# Side-chain swaps in a nanobody against an SRPBCC family protein

The target is an SRPBCC family protein from Gammaproteobacteria, possibly a single domain of it.

Target sequence: MVTIEHAFLIPAEINNVFTYLANPANDAGWQLSCKHSELLDSTPRVGSKYEIGFSFIGREMSFKGEITHLVPNELYAFKVVEGPFHYTGTYRFKPHPEGTWIEWVFEAEPGSFFGVLPPALLEKM

Starting nanobody, numbered sequentially along the chain: QVQLVESGGGLVQAGDSLRLSCAASGRTSVILMMAWFRQAPGKEREFVAAILDVLNIDYYADSVRGRFTISKDNAKNTVNLRMNSLKSEDTAIYYCAAAKKLLLTHYYDKELYDYWGQGTQVTVSS

A model of the two together, with the target as the first chain:
């Protein structure tokens, strides 16, 4: 089990931040290592499936995931059970005087190829 | 292919205002954010301001906050930099830059921008 925690401020209104980040279709636009992302549903909702691909040092990795939690302006969580390794992610959103405070938790499970993704994400977030 | 063209540079006196424009052309649909950088003689190119209109975010370097305003004309794919209360230390070549990613926390890192203009000279005399 590998757990990585990261926190950061986005100087924008919380509804705009949540709407953009809590949608896997947008991941290719803001995650530096993400090469493609697609929501397999018309809109994000709990149970929505998605496909996502990352490139790390010339190696492309593809995953399929599912939204597990979607609480407006508070919580966005997902699980990835198809791919080179399995992981979960959680975003917590909090109002801040200068915008929106994001607390992100990433957890990767043993028994798969892992340890490549988290450092690249942290370095470029 | 994306092309960025700056305009509006010139020679002004300290305390004056100046407005720079950057027009983007070509495959502009790939652009997710635009920014201004500047480079003074003998110094590294440094961040000035950036705009992410999808999130209503304007970023500013501390040295220009309160004096400079970045704005975007979406109909023309044009980003403007209005520079008020200019100082001699604002003398530099100003470059327009664009990125294919929303640089939410690394907006100041010139190496993460994909497209660059040729630059426009701003000279502020005492």
């Amino acid at each position: 089990m590998v757990t990585i925690e990261h926190a950061f401020l986005i100087p924008a209104e919380i509804n705009n931040v949540f709407t953009y980040l809590a949608n896997p279709a947008n991941d290719a636009g803001w995650q530096l290592s993400c090469k493609h992302s697609e929501l397999l549903d018309s809109t994000p909702r709990v149970g929505s499936k998605y496909e996502i691909g990352f490139s790390f040092i010339g190696r492309e990795m593809s995953f399929k995931g599912e939204i597990t939690h979607l609480v407006p302006n508070e919580l966005y969580a997902f699980k990835v059970v198809e791919g080179p390794f399995h992981y979960t992610g959680t975003y917590r959103f909090k109002p801040h005087p200068e915008g929106t405070w994001i607390e992100w938790v990433f957890e990767a499970e043993p028994g798969s190829f892992f340890g490549v993704l988290p450092p690249a994400l942290l370095e470029k977030m | 292919q994306v092309q960025l063209v700056e305009s509006g540079g010139g020679l002004v006196q300290a305390g004056d205002s100046l407005r720079l424009s950057c027009a983007a052309s070509g495959r502009t649909s790939v652009i997710l954010m635009m920014a201004w950088f500047r480079q003074a003689p003998g110094k590294e190119r440094e961040f000035v301001a950036a705009i992410l209109d999808v999130l209503n975010i304007d970023y500013y370097a501390d040295s220009v906050r309160g004096r400079f305003t970045i704005s975007k004309d979406n109909a023309k794919n044009t980003v403007n930099l209005r520079m008020n209360s200019l100082k001699s230390e604002d003398t530099a070549i100003y470059y327009c830059a664009a990125a294919k990613k929303l640089l939410l926390t690394h907006y100041y890192d010139k190496e993460l921008y994909d497209y660059w203009g040729q630059g426009t000279q701003v000279t502020v005399s005492s």

All structures and outcomes here come from computation, and none has been measured.

## 1. Ile57→Leu

Problem: What happens when the binder's CDR2 takes the swap Ile57→Leu?

Solution: The variant is expected to be a weaker binder, so the starting design remains the incumbent, the best so far. Both isomers rest against Pro11 and Ala12 in a target loop. Isoleucine's branching may fit better, but the contacts do not explain the difference.

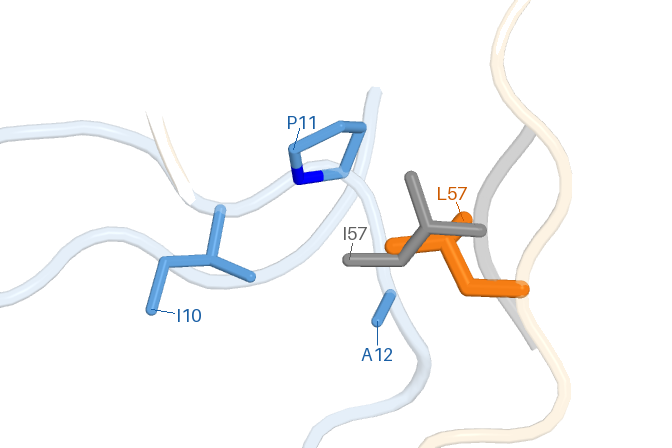
Ile57→Leu beside target Ile10, Pro11 and Ala12, with the old side chain in gray, the new one in orange and target residues in blue. Here and below, any dashes link polar atoms that lie close in one sampled model; the description keeps to bonds found in a majority of the models.

## 2. Lys101→Tyr

Problem: How does Lys101→Tyr, in CDR3, compare with the incumbent?

Solution: It is predicted to destabilize the complex greatly and is dropped. Lys101 hydrogen-bonds to the target backbone at Ala28, Gln31 and Cys34 while lying against Gln31 and Leu32. The variant cannot be placed reliably on the target. Lysine's ammonium group can donate to several carbonyl oxygens at once, a role that tyrosine's hydroxyl probably cannot fill.

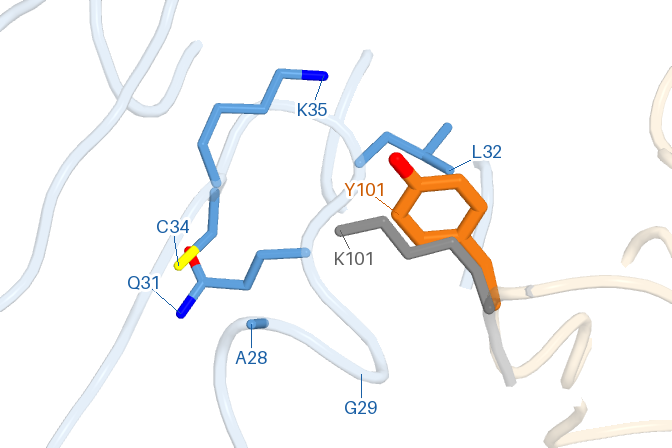
Lys101→Tyr with target Ala28, Gln31, Leu32 and Cys34.

## 3. Tyr59→Trp, Lys101→Leu and Thr105→Phe

Problem: What follows from combining Tyr59→Trp in CDR2 with Lys101→Leu and Thr105→Phe in CDR3?

Solution: The predicted effect is negative, and the incumbent stays. In the incumbent, Tyr59 touches target Pro11, while Thr105 meets target Phe8 and hydrogen-bonds to the backbone of Met125. The variant has no trustworthy bound model. Leucine cannot make the side-chain hydrogen bonds of Lys101, a plausible cost, though either new ring could also matter.

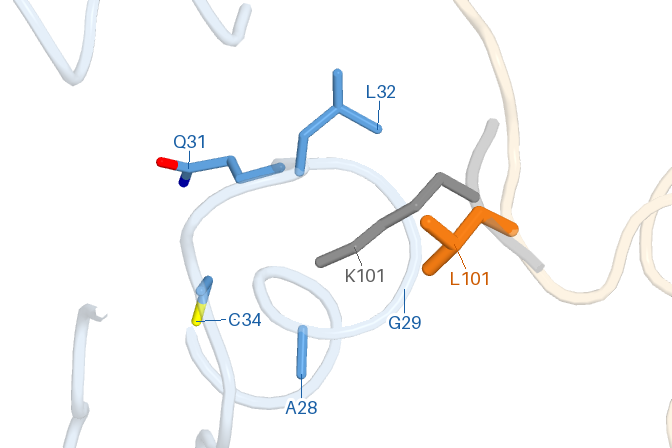
Lys101→Leu with target Ala28, Gln31, Leu32 and Cys34.

## 4. Val54→Leu

Problem: Val54→Leu adds a carbon to a CDR2 side chain. What does that do?

Solution: The predicted effect is neutral, and Val54 is retained. Either side chain leans on Tyr20 in a target helix, although the variant loses a contact between the binder's own Leu32, in CDR1, and target Gly29. The extra length reaches no new partner, which may be why it adds nothing.

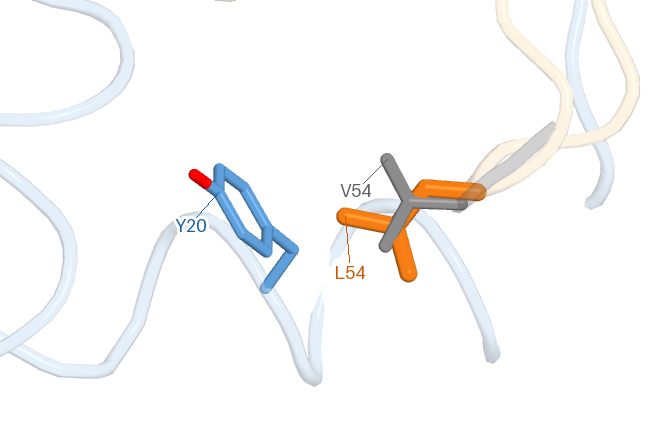
Val54→Leu next to target Tyr20.

## 5. Asn56→Gln and Leu102→Met

Problem: How does the binder fare with Asn56→Gln in CDR2 and Leu102→Met in CDR3?

Solution: It is expected to bind about as well as the incumbent, so neither swap is kept. Asn56 only grazes target Pro11 and Asn16, and glutamine grazes just Asn16. Met102 preserves leucine's packing against target Tyr20 and Trp30 and its backbone hydrogen bond to Gly29, suggesting some freedom in hydrophobic shape. Elsewhere, binder His106 loses its packing against target Lys124.

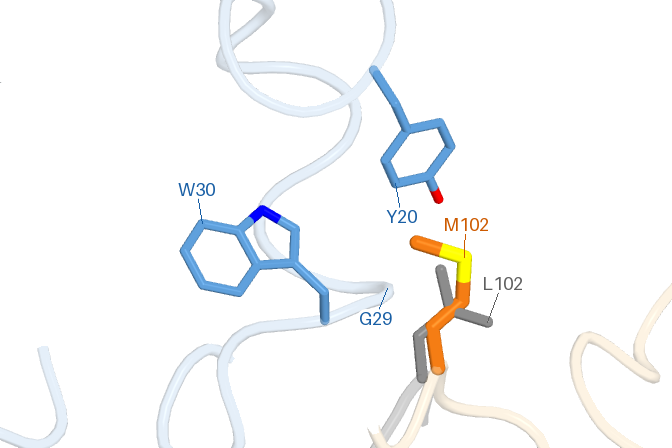
Leu102→Met among target Tyr20, Gly29 and Trp30.

## 6. Leu112→Asn

Problem: What is the effect of Leu112→Asn, late in CDR3?

Solution: This swap is predicted to destabilize the complex, and leucine stays. Leu112 makes a hydrophobic contact with target Leu32. Where asparagine would sit is uncertain, but its polar amide is presumably a poor partner for that hydrocarbon side chain.

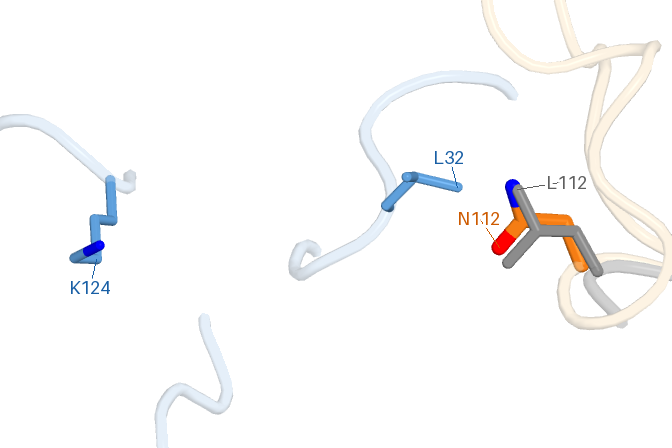
Leu112→Asn near target Leu32 and Lys124.

## 7. Leu104→Gln

Problem: Leu104→Gln puts an amide in the middle of CDR3. How does the complex respond?

Solution: A much weaker binder is expected, and the incumbent stands. Leu104 lies against target Trp30, whereas the variant yields no dependable bound structure. Burying an amide costs favorable interactions with water, so this position probably needs a nonpolar side chain.

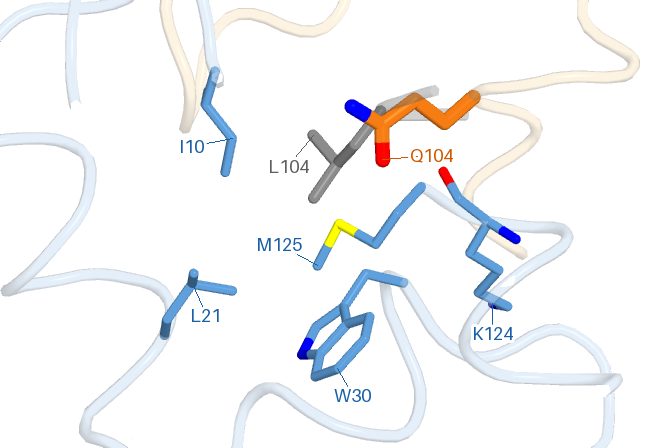
Leu104→Gln with target Ile10, Leu21 and Trp30.

## 8. Leu55→Val and Tyr59→Phe

Problem: What comes of trimming two CDR2 side chains with Leu55→Val and Tyr59→Phe?

Solution: The predicted effect is strongly negative, and both swaps are discarded. Leu55 spans Asn16 and Tyr20 on a target helix, and Tyr59 sits against target Pro11. The variant's contacts cannot be assigned with confidence. Valine may be too short, or the tyrosine hydroxyl may matter, and the pair cannot separate these possibilities.

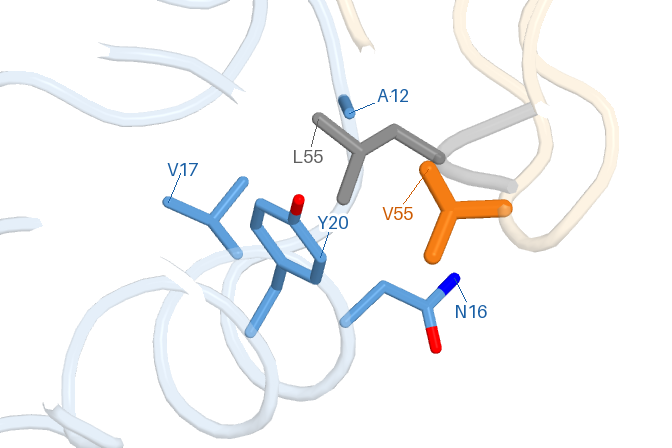
Leu55→Val beside target Ala12, Asn16, Val17 and Tyr20.

## 9. Thr105→Glu and His106→Phe

Problem: What do the neighboring CDR3 swaps Thr105→Glu and His106→Phe do together?

Solution: They are predicted to stabilize the complex, and this variant becomes the incumbent. Both old residues hydrogen-bond to the backbone of target Met125, and those bonds disappear. Glu105 keeps the contact with target Phe8 and adds packing and a hydrogen bond with His6 on the same strand. Phe106 still touches target Lys124 and also reaches Leu32, while binder Asp109 gains a salt bridge to Lys124.

Glutamate's reach and phenylalanine's nonpolar face may both help, but neither swap is tested alone.

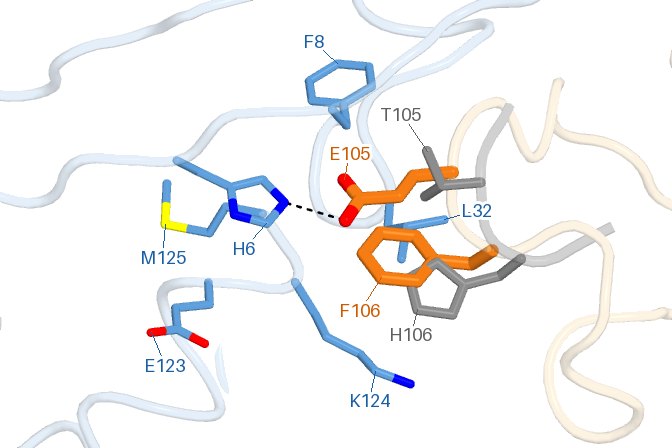
Thr105→Glu and His106→Phe with target His6, Phe8, Leu32, Lys124 and Met125.

## 10. Tyr59→Asn, Leu104→Met and Phe106→Tyr

Problem: How does the new incumbent respond to Tyr59→Asn in CDR2 plus Leu104→Met and Phe106→Tyr in CDR3?

Solution: The variant is expected to be a far weaker binder and is set aside. Asn59 gives up target Pro11, and Tyr106 only brushes target Leu32 and Lys124. Glu105 loses its packing against target His6, and the Asp109 salt bridge goes too. These losses apparently outweigh the gains: Met104 touches target Tyr20 as well as Trp30, and Lys101 settles against target Gln31.

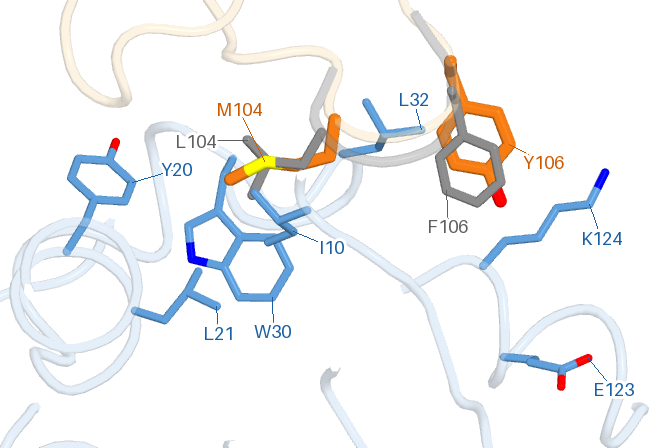
Leu104→Met and Phe106→Tyr with target Tyr20, Trp30, Leu32 and Lys124.

## 11. Lys101→Met, Leu103→Phe and Phe106→Glu

Problem: CDR3 takes Lys101→Met, Leu103→Phe and Phe106→Glu at once. What is the result?

Solution: The combination is predicted to destabilize the complex severely, leaving the incumbent in place. No reliable arrangement emerges. Methionine lacks the amine that bonds Lys101 to the target backbone, and glutamate puts a charge where Phe106 meets target Leu32. Either could be costly, as could extra bulk at binder Leu103, which only skims that same leucine.

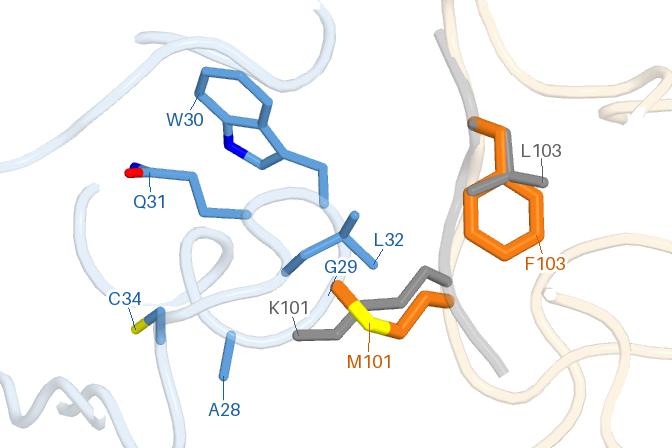
Lys101→Met and Leu103→Phe with target Ala28, Gln31, Leu32 and Cys34.

## 12. Leu103→Ile, Leu104→His and Asp109→Trp

Problem: Where do the CDR3 swaps Leu103→Ile, Leu104→His and Asp109→Trp lead?

Solution: Their predicted effect is strongly negative, and none is carried forward. The bound model is too uncertain to read. Histidine is more polar than the leucine facing target Trp30, echoing Leu104→Gln. However, tryptophan also rules out the salt bridge to target Lys124, and isoleucine reshapes position 103, so the cause remains open.

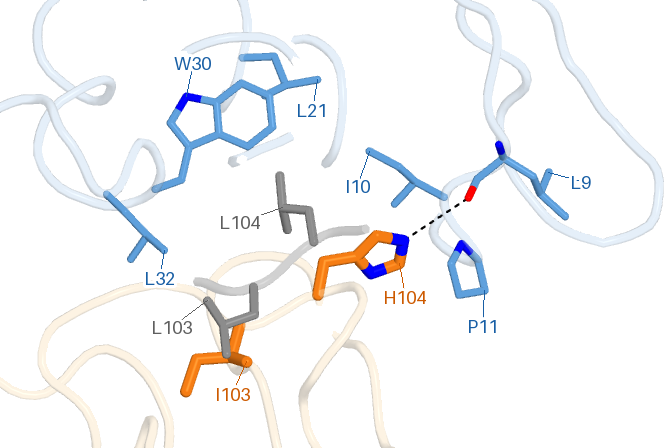
Leu103→Ile and Leu104→His near target Ile10, Leu21, Trp30 and Leu32.

## 13. Leu103→Asp

Problem: What does Leu103→Asp do as the only swap in CDR3?

Solution: It is expected to give a much weaker binder, so Leu103 stays. The leucine makes only glancing contact with target Leu32, too little to explain the result, and the variant has no convincing placement. Leu103 may support the shape of CDR3, or a charge may be costly in these nonpolar surroundings.

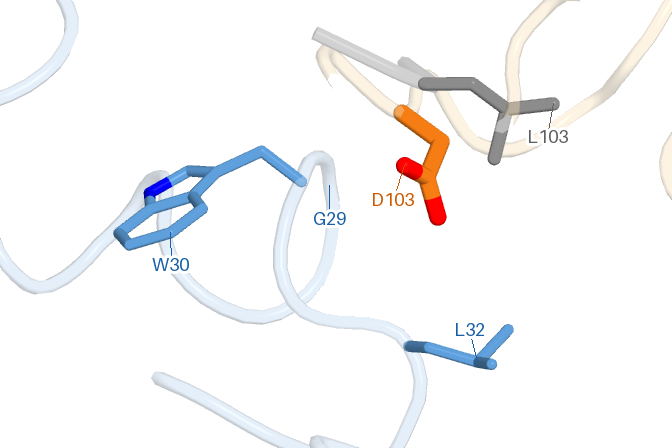
Leu103→Asp beside target Gly29, Trp30 and Leu32.

## 14. Asp109→Ser

Problem: Asp109→Ser removes a charge from CDR3. What follows?

Solution: Predicted stability is about the same, and the incumbent is kept. Serine makes no lasting target contact, so the salt bridge to target Lys124 is lost, along with Phe106's packing against that lysine. The bridge seems to contribute little, as is common when water competes for charged groups.

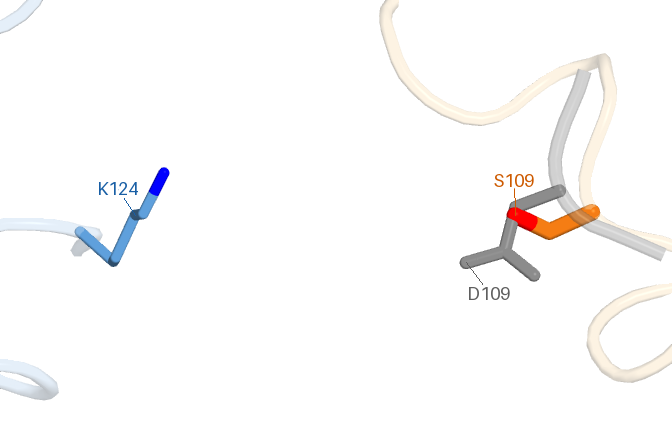
Asp109→Ser with target Lys124.

## 15. Asp109→Ile

Problem: How does a hydrophobic swap at the same position, Asp109→Ile, compare with the incumbent?

Solution: Again the predicted effect is neutral, and Asp109 remains. Isoleucine finds no steady partner. Target Lys124 loses both the salt bridge and its contact with Phe106, while Lys101 gains packing against target Gln31. Similar outcomes for such different side chains suggest a tolerant position.

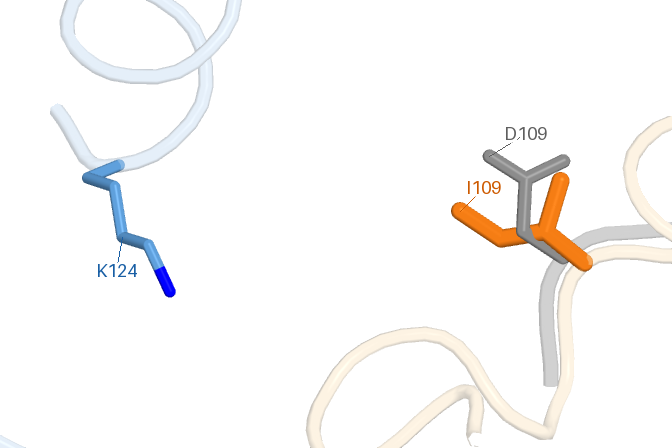
Asp109→Ile with target Lys124.

## 16. Leu55→Gln and Leu103→Ser

Problem: What happens with Leu55→Gln in CDR2 and Leu103→Ser in CDR3?

Solution: The pair is predicted to destabilize the complex greatly and is rejected. Polar groups replace the leucine lying on target Asn16 and Tyr20 and the one near target Leu32, and the binding geometry becomes uncertain. Lost hydrophobic bulk is a plausible cause, consistent with variants 8 and 13, though each swap's share is unknown.

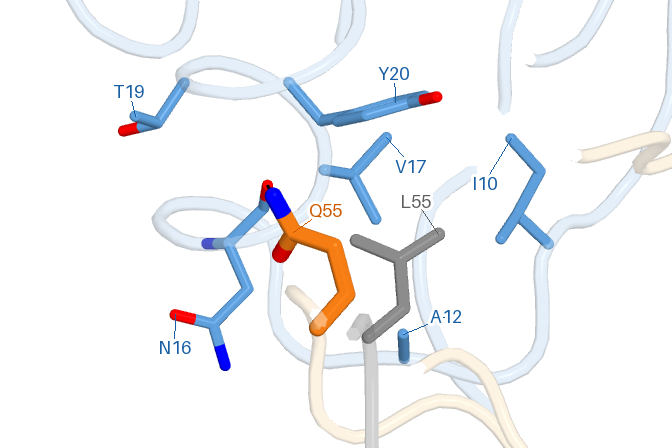
Leu55→Gln near target Ala12, Asn16, Val17 and Tyr20.

## 17. Leu104→Phe

Problem: Leu104→Phe brings an aromatic ring into CDR3. How does it fare?

Solution: The variant is expected to be a stronger binder and takes over as the incumbent. Leucine packs against target Trp30 alone, whereas phenylalanine also reaches Ile10 on a strand and Leu21 on a helix. Binder Lys101 picks up packing against target Gln31 as well. The ring probably fills a hydrophobic recess more completely, without the polarity of glutamine or histidine.

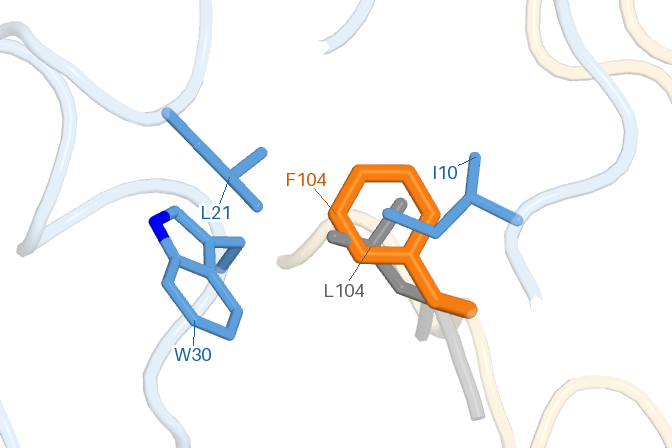
Leu104→Phe among target Ile10, Leu21 and Trp30.

## 18. Leu52→Val, Asp53→Glu and Leu102→Ile

Problem: What is the joint effect of Leu52→Val and Asp53→Glu in CDR2 and Leu102→Ile in CDR3?

Solution: The predicted effect is positive, and all three swaps are kept. Positions 52 and 53 have no persistent target contact before or after. Ile102 retains the packing against target Tyr20 and the backbone hydrogen bond to Gly29, but loses Trp30. Meanwhile, Leu55 gains packing against target Tyr20, and Lys101 against target Gly29. The loops may settle differently, but no single swap can be credited.

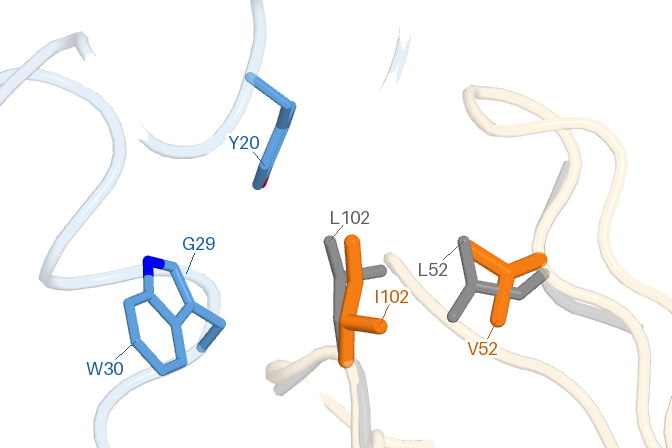
Leu52→Val and Leu102→Ile with target Tyr20, Gly29 and Trp30.

## The resulting design

Variant 18 is the best overall and is expected to be a far stronger binder than the starting nanobody. It carries Leu52→Val, Asp53→Glu, Leu102→Ile, Leu104→Phe, Thr105→Glu and His106→Phe, and its interface is modeled with confidence.

Its sequence: QVQLVESGGGLVQAGDSLRLSCAASGRTSVILMMAWFRQAPGKEREFVAAIVEVLNIDYYADSVRGRFTISKDNAKNTVNLRMNSLKSEDTAIYYCAAAKKILFEFYYDKELYDYWGQGTQVTVSS

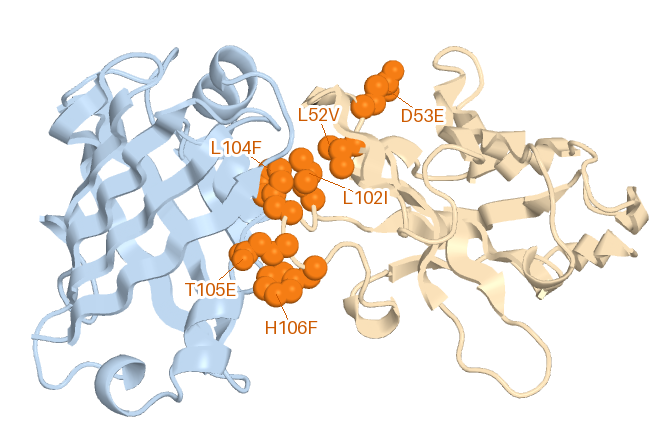
The whole final complex, with the target in pale blue, the binder in pale orange and side chains that differ from the start as orange spheres.

## What this target wants from a binder

The predictions favor a largely hydrophobic CDR3 with a few well-placed polar groups. Phenylalanine at binder position 104, against target Ile10, Leu21 and Trp30, is the one gain traced to a single swap. Lysine is preferred at 101, where it bonds to the target backbone. Position 102 accepts leucine, methionine or isoleucine against target Tyr20 in the combinations tried. Glu105 and Phe106 are favored as a pair, the first facing target His6 and Phe8, the second target Leu32 and Lys124.

Around this core, the predictions favor keeping Leu55 on the target helix, Ile57 and Tyr59 at target Pro11, and leucines at 103 and 112. The evidence for positions 55 and 59 comes only from combined swaps. Positions 54 and 109 appear more forgiving.

The models argue against replacing Lys101, against polar side chains at 103, 104 and 112, and against assuming that a conservative swap or a lightly contacting position is safe.